Varying a nanobody against GTNG_1419

A loop tyrosine, cradled by the framework of a 117-residue nanobody, is the landmark of this site on the UPF0346 protein GTNG_1419 from Geobacillus thermodenitrificans. Nearby helices offer hydrophobic patches bordered by acidic side chains. All structures here, and all gains, losses and ties, are computed rather than measured.

The target: MEKSFYRYLLRFRHGYEEDPVVRFANGAYDDHGFPKGSADYEELSGYLELNGDYLESMVIFDELWEQFLHET

The starting nanobody, our first running best: QLQLVESGGGLVQAGGSLRLSCTASGSTFYMGWFRQGPGKEREFVASIFVGDGATYYVDSVKGRFTISRDNAKNTLYLQMNSLKSEDTAVYYCAAKQFYGGDLLNHWGKGTRVTVSS

Computed backbone of the complex, before any changes:
């Protein structure tokens, strides 16, 4: 399986928009500038800090990143 | 198959409190409470990450509801204070689990909360 945090994150799109995990997934899907091929924590982290208005907190990213690592 | 069993629902007067519990039969990483009021769609109430314990709430329950978890007992709680009639609903426990590379969403059968005035 090719490693892509973006493709992993897209699996979380289905649910209720008040759920911050769902909002992150859908926000990233709608963000045309998202680094879709990246599996680099520093690149993704840096991008989201500057461009991730749809991400309620970086803690959400860090938690999902840890799960992404365990799935690969 | 992950099993989620809720308890703690009941009839309570407005201004009162209830504590809901949900016991999971296996490991999860993200759990939450949802509710469905009469004639309404199911809605998000609160969630918690199992790892660092970060919590999130819908605005209508902030300051009144507290989500928490006992990791040793694999049990999720929702402390509901200052209950209002609009909190009347069936409350569902939900959890996300990875199983065989798939992301699964699990739901309990629900526990009924009725808030009378």
């Amino acid at each position: 399986m090719e490693k892509s945090f973006y493709r992993y994150l897209l699996r979380f799109r289905h649910g209720y928009e008040e759920d911050p995990v769902v909002r992150f997934a859908n926000g990233a899907y709608d963000d045309h500038g998202f680094p879709k091929g990246s599996a680099d924590y520093e690149e993704l982290s840096g991008y989201l800090e500057l461009n991730g208005d749809y991400l309620e907190s970086m803690v959400i990213f860090d938690e999902l990143w840890e799960q992404f690592l365990h799935e690969t | 198959q992950l099993q989620l069993v809720e308890s703690g629902g009941g009839l309570v007067q407005a201004g009162g409190s209830l504590r809901l519990s949900c016991t999971a039969s296996g490991s999860t990483f993200y759990m939450g409470w949802f509710r469905q009021g009469p004639g309404k769609e199911r809605e998000f109430v609160a969630s918690i990450f199992v790892g660092d314990g970060a919590t999130y709430y819908v605005d209508s329950v902030k300051g009144r509801f507290t989500i928490s978890r006992d990791n040793a007992k694999n049990t999720l709680y929702l402390q509901m204070n200052s209950l209002k009639s609009e909190d009347t609903a069936v409350y569902y426990c939900a959890a996300k689990q990875f199983y065989g590379g798939d992301l699964l969403n699990h739901w309990g059968k629900g526990t009924r909360v009725t808030v009378s005035s």

Mutations are always in the binder.

Problem. Phe29Thr removes a ring resting on target Phe12 and Gln67. Which should bind more tightly, the mutant or the running best?

Solution. The running best. The mutant has no reliable modelled placement, perhaps because threonine is too short to span those residues.

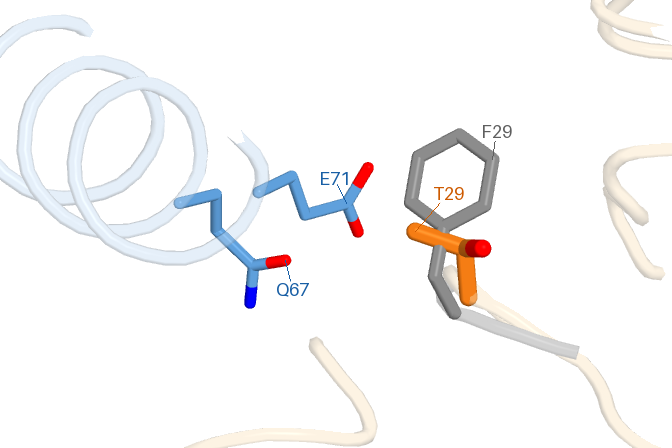
Phe29Thr near target Gln67 and Glu71, with the old binder overlaid on the new pose, the old side chain gray, the new orange and target residues blue. Throughout, dashed lines are the polar contacts of just the one model drawn; the text follows the consensus of the predictions, so the two can differ.

Problem. Binder Tyr30 hydrogen-bonds to target Asp19 and lies against Asp19 and Val21. Can we order Tyr30His without fear of losing binding?

Solution. No, predicted binding drops, and the pose becomes uncertain. Histidine can form hydrogen bonds, but probably lacks the reach.

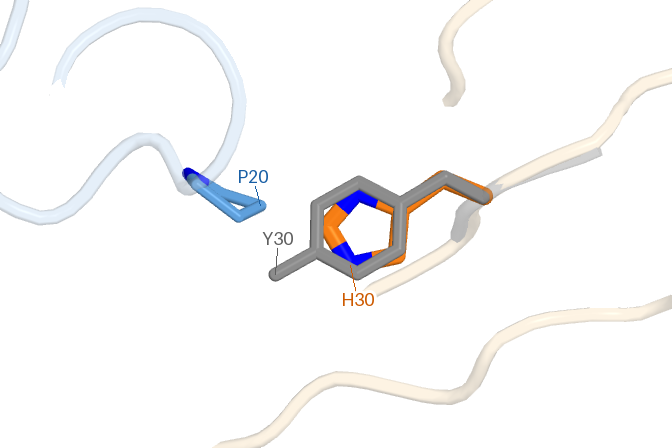
Tyr30His near target Pro20, with the old binder overlaid.

Problem. Binder Phe98 touches target Tyr8, Phe12 and Glu71. Does Phe98Asn improve binding, or is it a liability?

Solution. It is a predicted liability, with no trustworthy pose. A small polar amide seems a poor substitute for a hydrophobic ring.

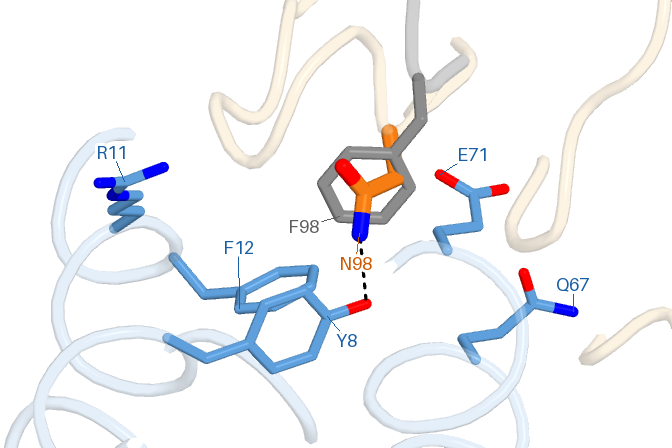
Phe98Asn with target Tyr8, Phe12 and Glu71.

Problem. Binder Lys96 leans on target Phe12. If we swap in Lys96Leu, does the binder hold on any differently?

Solution. Not appreciably, by prediction, so lysine stays. Leucine still meets Phe12, suggesting that lysine's hydrocarbon stretch is what matters. Elsewhere, binder Asp102 gains a salt bridge to target Arg11, while binder Phe98 leaves Phe12.

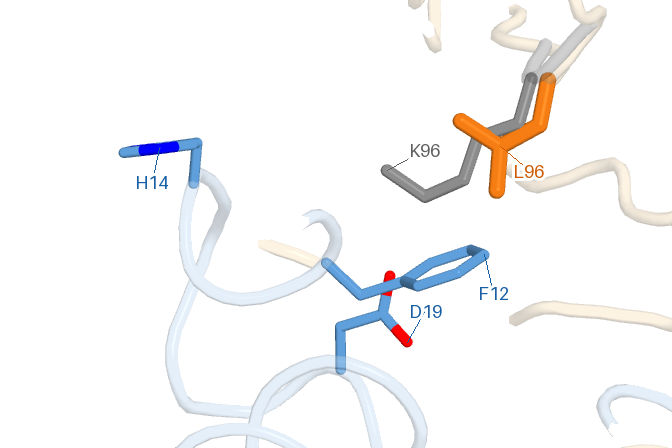
Lys96Leu with target Phe12, His14 and Asp19.

Problem. Tyr30Asp replaces the ring that meets target Asp19 and Val21. Is the mutant or the running best expected to bind more tightly?

Solution. The running best. No dependable pose emerges; a short carboxylate would plausibly lose the packing and repel Asp19.

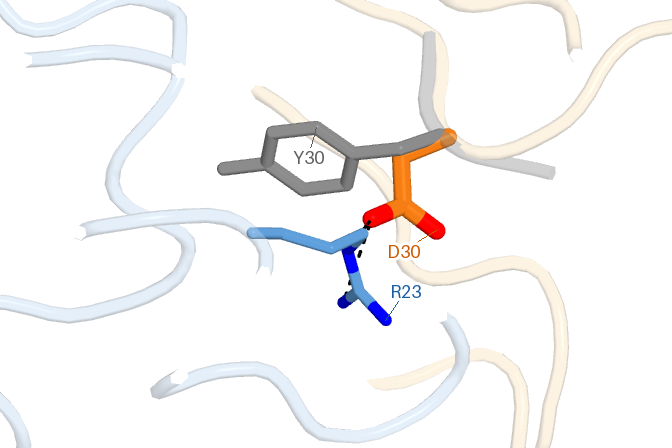
Tyr30Asp near target Arg23, with the old binder overlaid.

Problem. Binder Leu103 sits against target Arg11 and Phe12. Is Leu103Trp safe to order?

Solution. No, binding is expected to fall. The mutant cannot be placed with confidence, and the indole may be too bulky here.

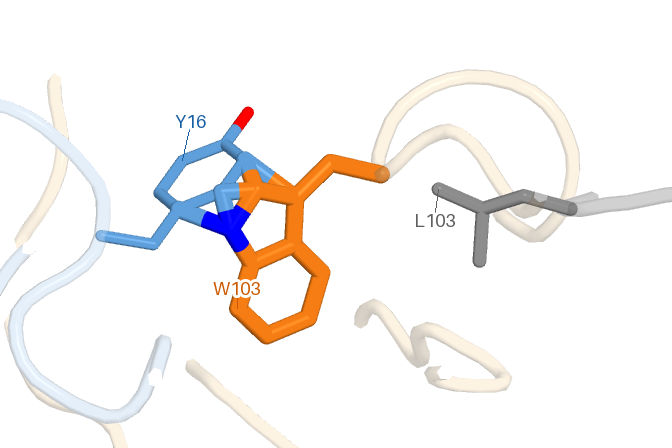
Leu103Trp near target Tyr16, with the old binder overlaid.

Problem. Leu103Gly removes that same side chain from target Arg11 and Phe12. Is this a help or a liability?

Solution. Predicted binding improves greatly, and this becomes the running best. Gly103 only grazes those residues. Binder Phe29 now reaches target Leu64 and binder Tyr99 meets target His70, while binder Phe98 leaves its earlier partners. Less bulk or more flexibility probably lets the binder's loop settle differently.

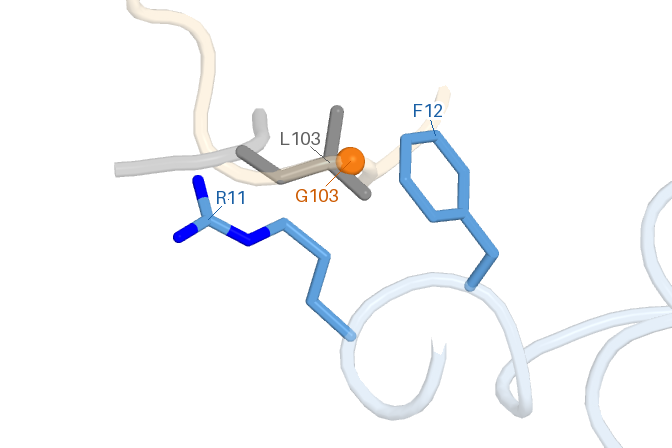
Leu103Gly with target Arg11 and Phe12.

Problem. Binder Asp52 touches target Val59 and makes a backbone hydrogen bond with target Glu63, despite their like charges. Does Asp52Gly change the hold?

Solution. Not really, in the model, and aspartate stays. The backbone bond survives, and relief from repulsion may offset the lost Val59 contact.

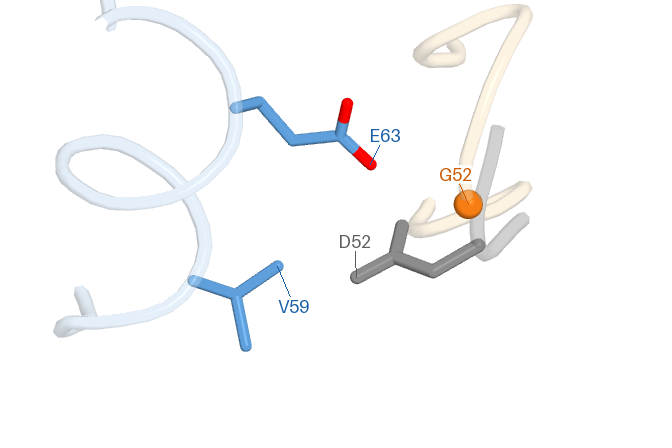
Asp52Gly with target Val59 and Glu63.

Problem. Asp52Arg reverses that charge beside target Glu63. Which should bind more tightly, the mutant or the running best?

Solution. The running best, although arginine keeps the backbone bond, rests on Glu63 and forms a salt bridge with target Glu66. Binder Lys96 now lies near the like charge of target Arg11, which may cost something, but the contacts do not clearly explain the loss.

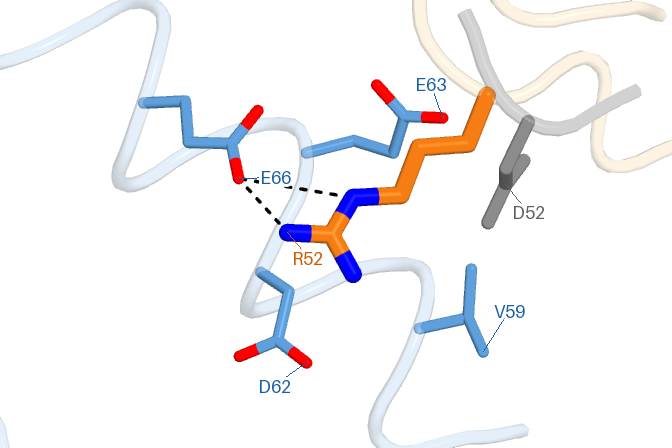
Asp52Arg with target Val59, Asp62, Glu63 and Glu66.

Problem. Binder Phe49 covers target Val21, Ile60 and Glu63. Can we order Phe49Leu without worry?

Solution. No, predicted binding falls sharply, leaving no convincing pose. Hydrophobicity alone seems insufficient; this patch probably needs the broad, flat ring.

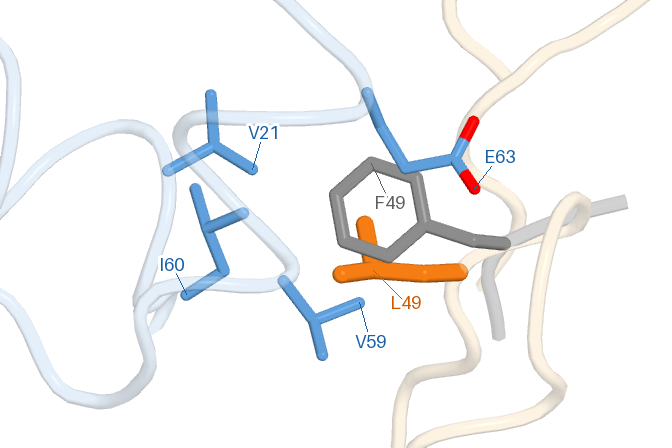
Phe49Leu with target Val21, Val59, Ile60 and Glu63.

Problem. Binder Gly51 just brushes target Glu63. Does Gly51Ser help or hurt?

Solution. It helps predicted binding slightly, and joins Leu103Gly in the running best. Serine is equally distant in its contact with Glu63, and binder Asp52 loses its backbone bond there, so the contacts leave this gain unexplained.

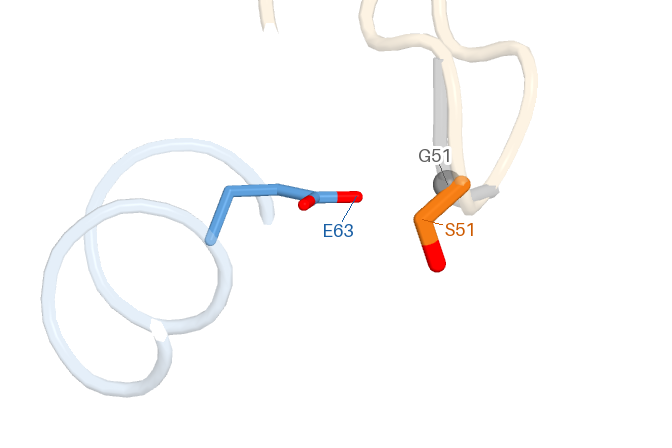
Gly51Ser with target Glu63.

Problem. Tyr30Ser keeps a hydroxyl but removes the ring beside target Asp19 and Val21. Does the binder hold on differently?

Solution. Yes, its modelled hold is far weaker and its placement unclear. Taken with histidine and aspartate, this suggests that the position needs both tyrosine's packing surface and its long reach to Asp19.

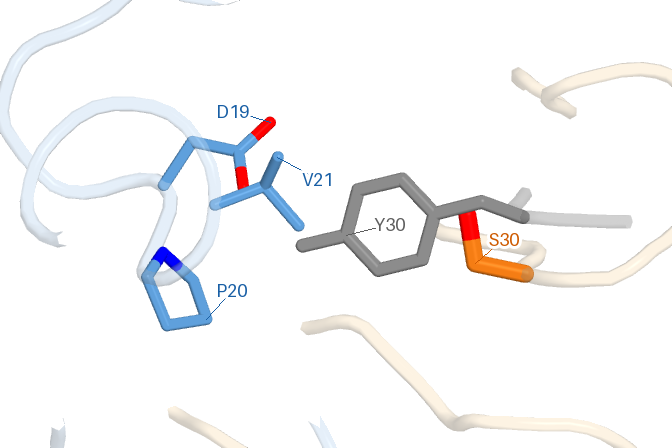
Tyr30Ser with target Asp19, Pro20 and Val21.

Problem. Binder Phe98 now only skims target Gln67. Compare Phe98Tyr with the running best: which should bind more tightly?

Solution. The running best. Tyrosine settles against Gln67 and new hydrogen bonds appear elsewhere, but binder Trp107 loses target Tyr16, our landmark. That loss, or the cost of accommodating a polar group, may outweigh the additions.

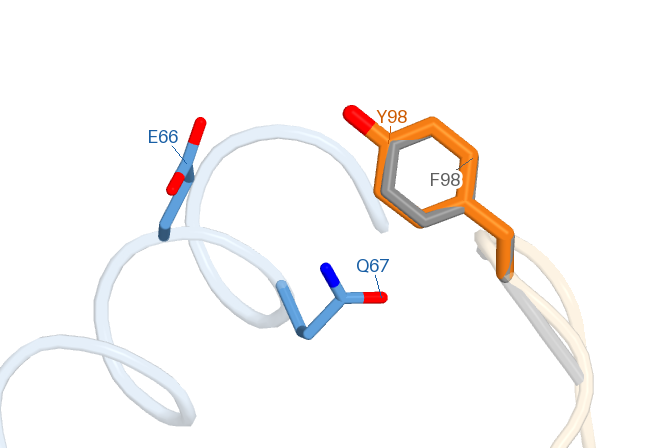
Phe98Tyr with target Glu66 and Gln67.

Problem. Lys96Asn shortens the side chain lying on target Phe12. Can we order it without risking binding?

Solution. No, a large drop is predicted. Asparagine scarcely reaches Phe12, and binder Gly101 loses its backbone hydrogen bond to target Arg11. Since leucine is tolerated, the likely requirement is nonpolar surface against the ring.

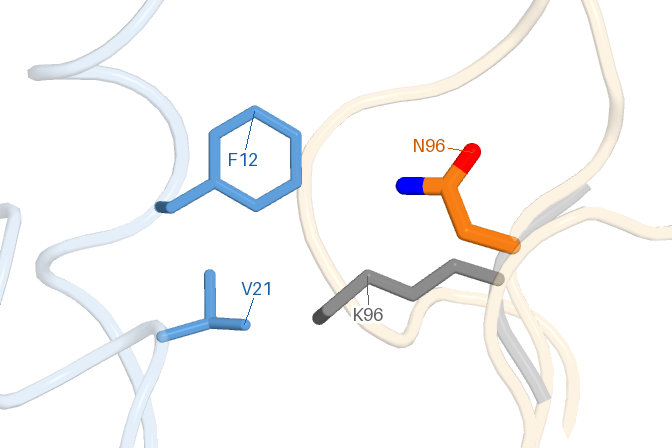
Lys96Asn with target Phe12 and Val21.

Problem. Binder Asp102 makes only glancing contact with target Arg11. Is Asp102Tyr an improvement or a liability?

Solution. It is a severe predicted liability. Tyrosine lies against Arg11, but backbone hydrogen bonds vanish between binder Gly101 and Arg11, and between binder Tyr99 and target Gln67. The ring probably gains its contact by displacing the loop.

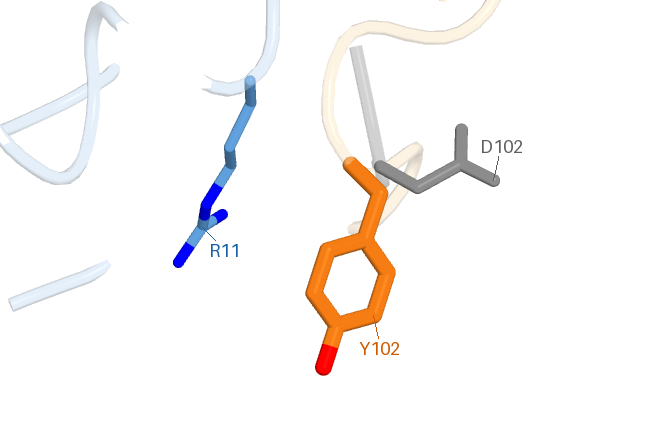
Asp102Tyr with target Arg11.

Problem. Phe98Ile exchanges the ring skimming target Gln67 for a branched hydrocarbon. Does the hold change?

Solution. Yes, the computed hold is better, and the running best takes this mutation. Isoleucine itself hardly meets Gln67, but neighbouring binder Tyr99 gains a hydrogen bond to target Glu66. A compact nonpolar residue may position the loop better than a ring or an amide.

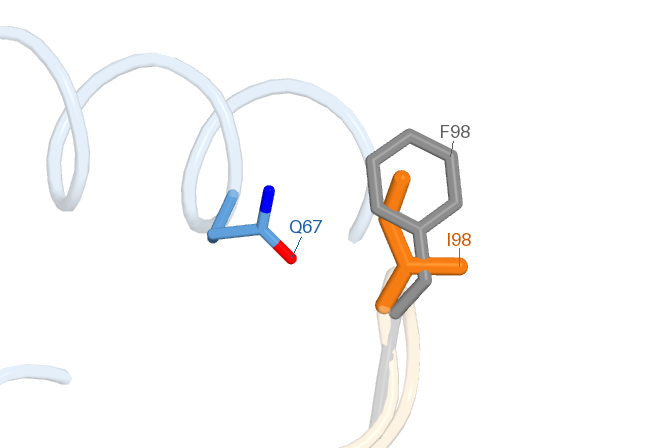
Phe98Ile with target Gln67.

Problem. Asp102Glu lengthens the acid at the fringe of target Arg11. Which should bind more tightly, the mutant or the running best?

Solution. Neither; they look equivalent, and aspartate stays. Glutamate still only grazes Arg11, while binder Gly101 adds a backbone hydrogen bond to target Glu71. Unlike tyrosine, another acid seems to leave the loop's bonds intact.

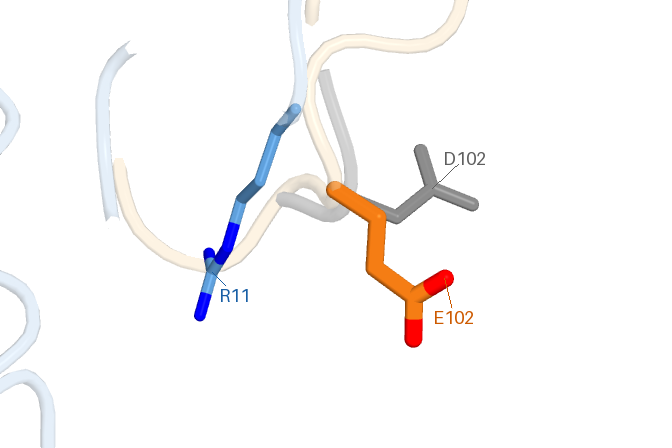
Asp102Glu with target Arg11.

The overall best carries Gly51Ser, Phe98Ile and Leu103Gly. It has a confidently modelled interface and is predicted to bind far better than the start.

Its sequence: QLQLVESGGGLVQAGGSLRLSCTASGSTFYMGWFRQGPGKEREFVASIFVSDGATYYVDSVKGRFTISRDNAKNTLYLQMNSLKSEDTAVYYCAAKQIYGGDGLNHWGKGTRVTVSS

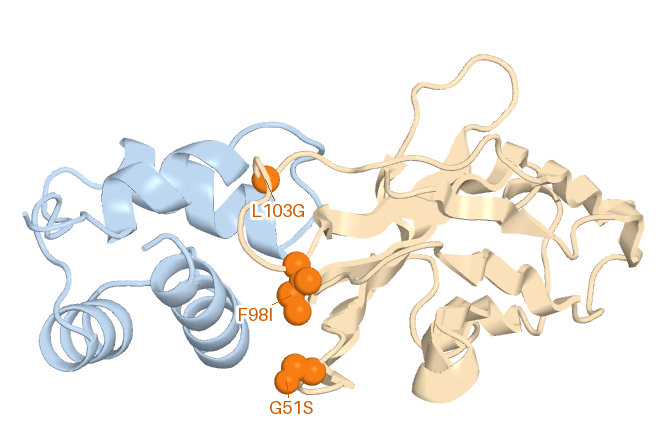
The final complex, with the target pale blue, the binder pale orange and side chains that differ from the start as orange spheres.

What, then, does this target want? The predictions favor aromatic binder residues on its hydrophobic patches: Phe29 on target Phe12 and Leu64, Tyr30 on target Val21 with a hydrogen bond to Asp19, and Phe49 on target Ile60. Binder Phe34, Arg42 and Trp107 surround target Tyr16, and binder Phe44 and Tyr56 meet target Pro20, though no mutant tests these positions.

In the binder's long loop, the predictions favor hydrocarbon reach at 96, isoleucine at 98, an acid at 102 and glycine at 103, with Tyr99 and Gly101 free to make their hydrogen bonds. Elsewhere, serine is slightly preferred at 51, and either aspartate or glycine serves at 52. The predictions argue against shrinking the rings at 29, 30 and 49, asparagine at 96, polar groups at 98, bulky rings at 102 or 103, and arginine at 52, however inviting the nearby acids look.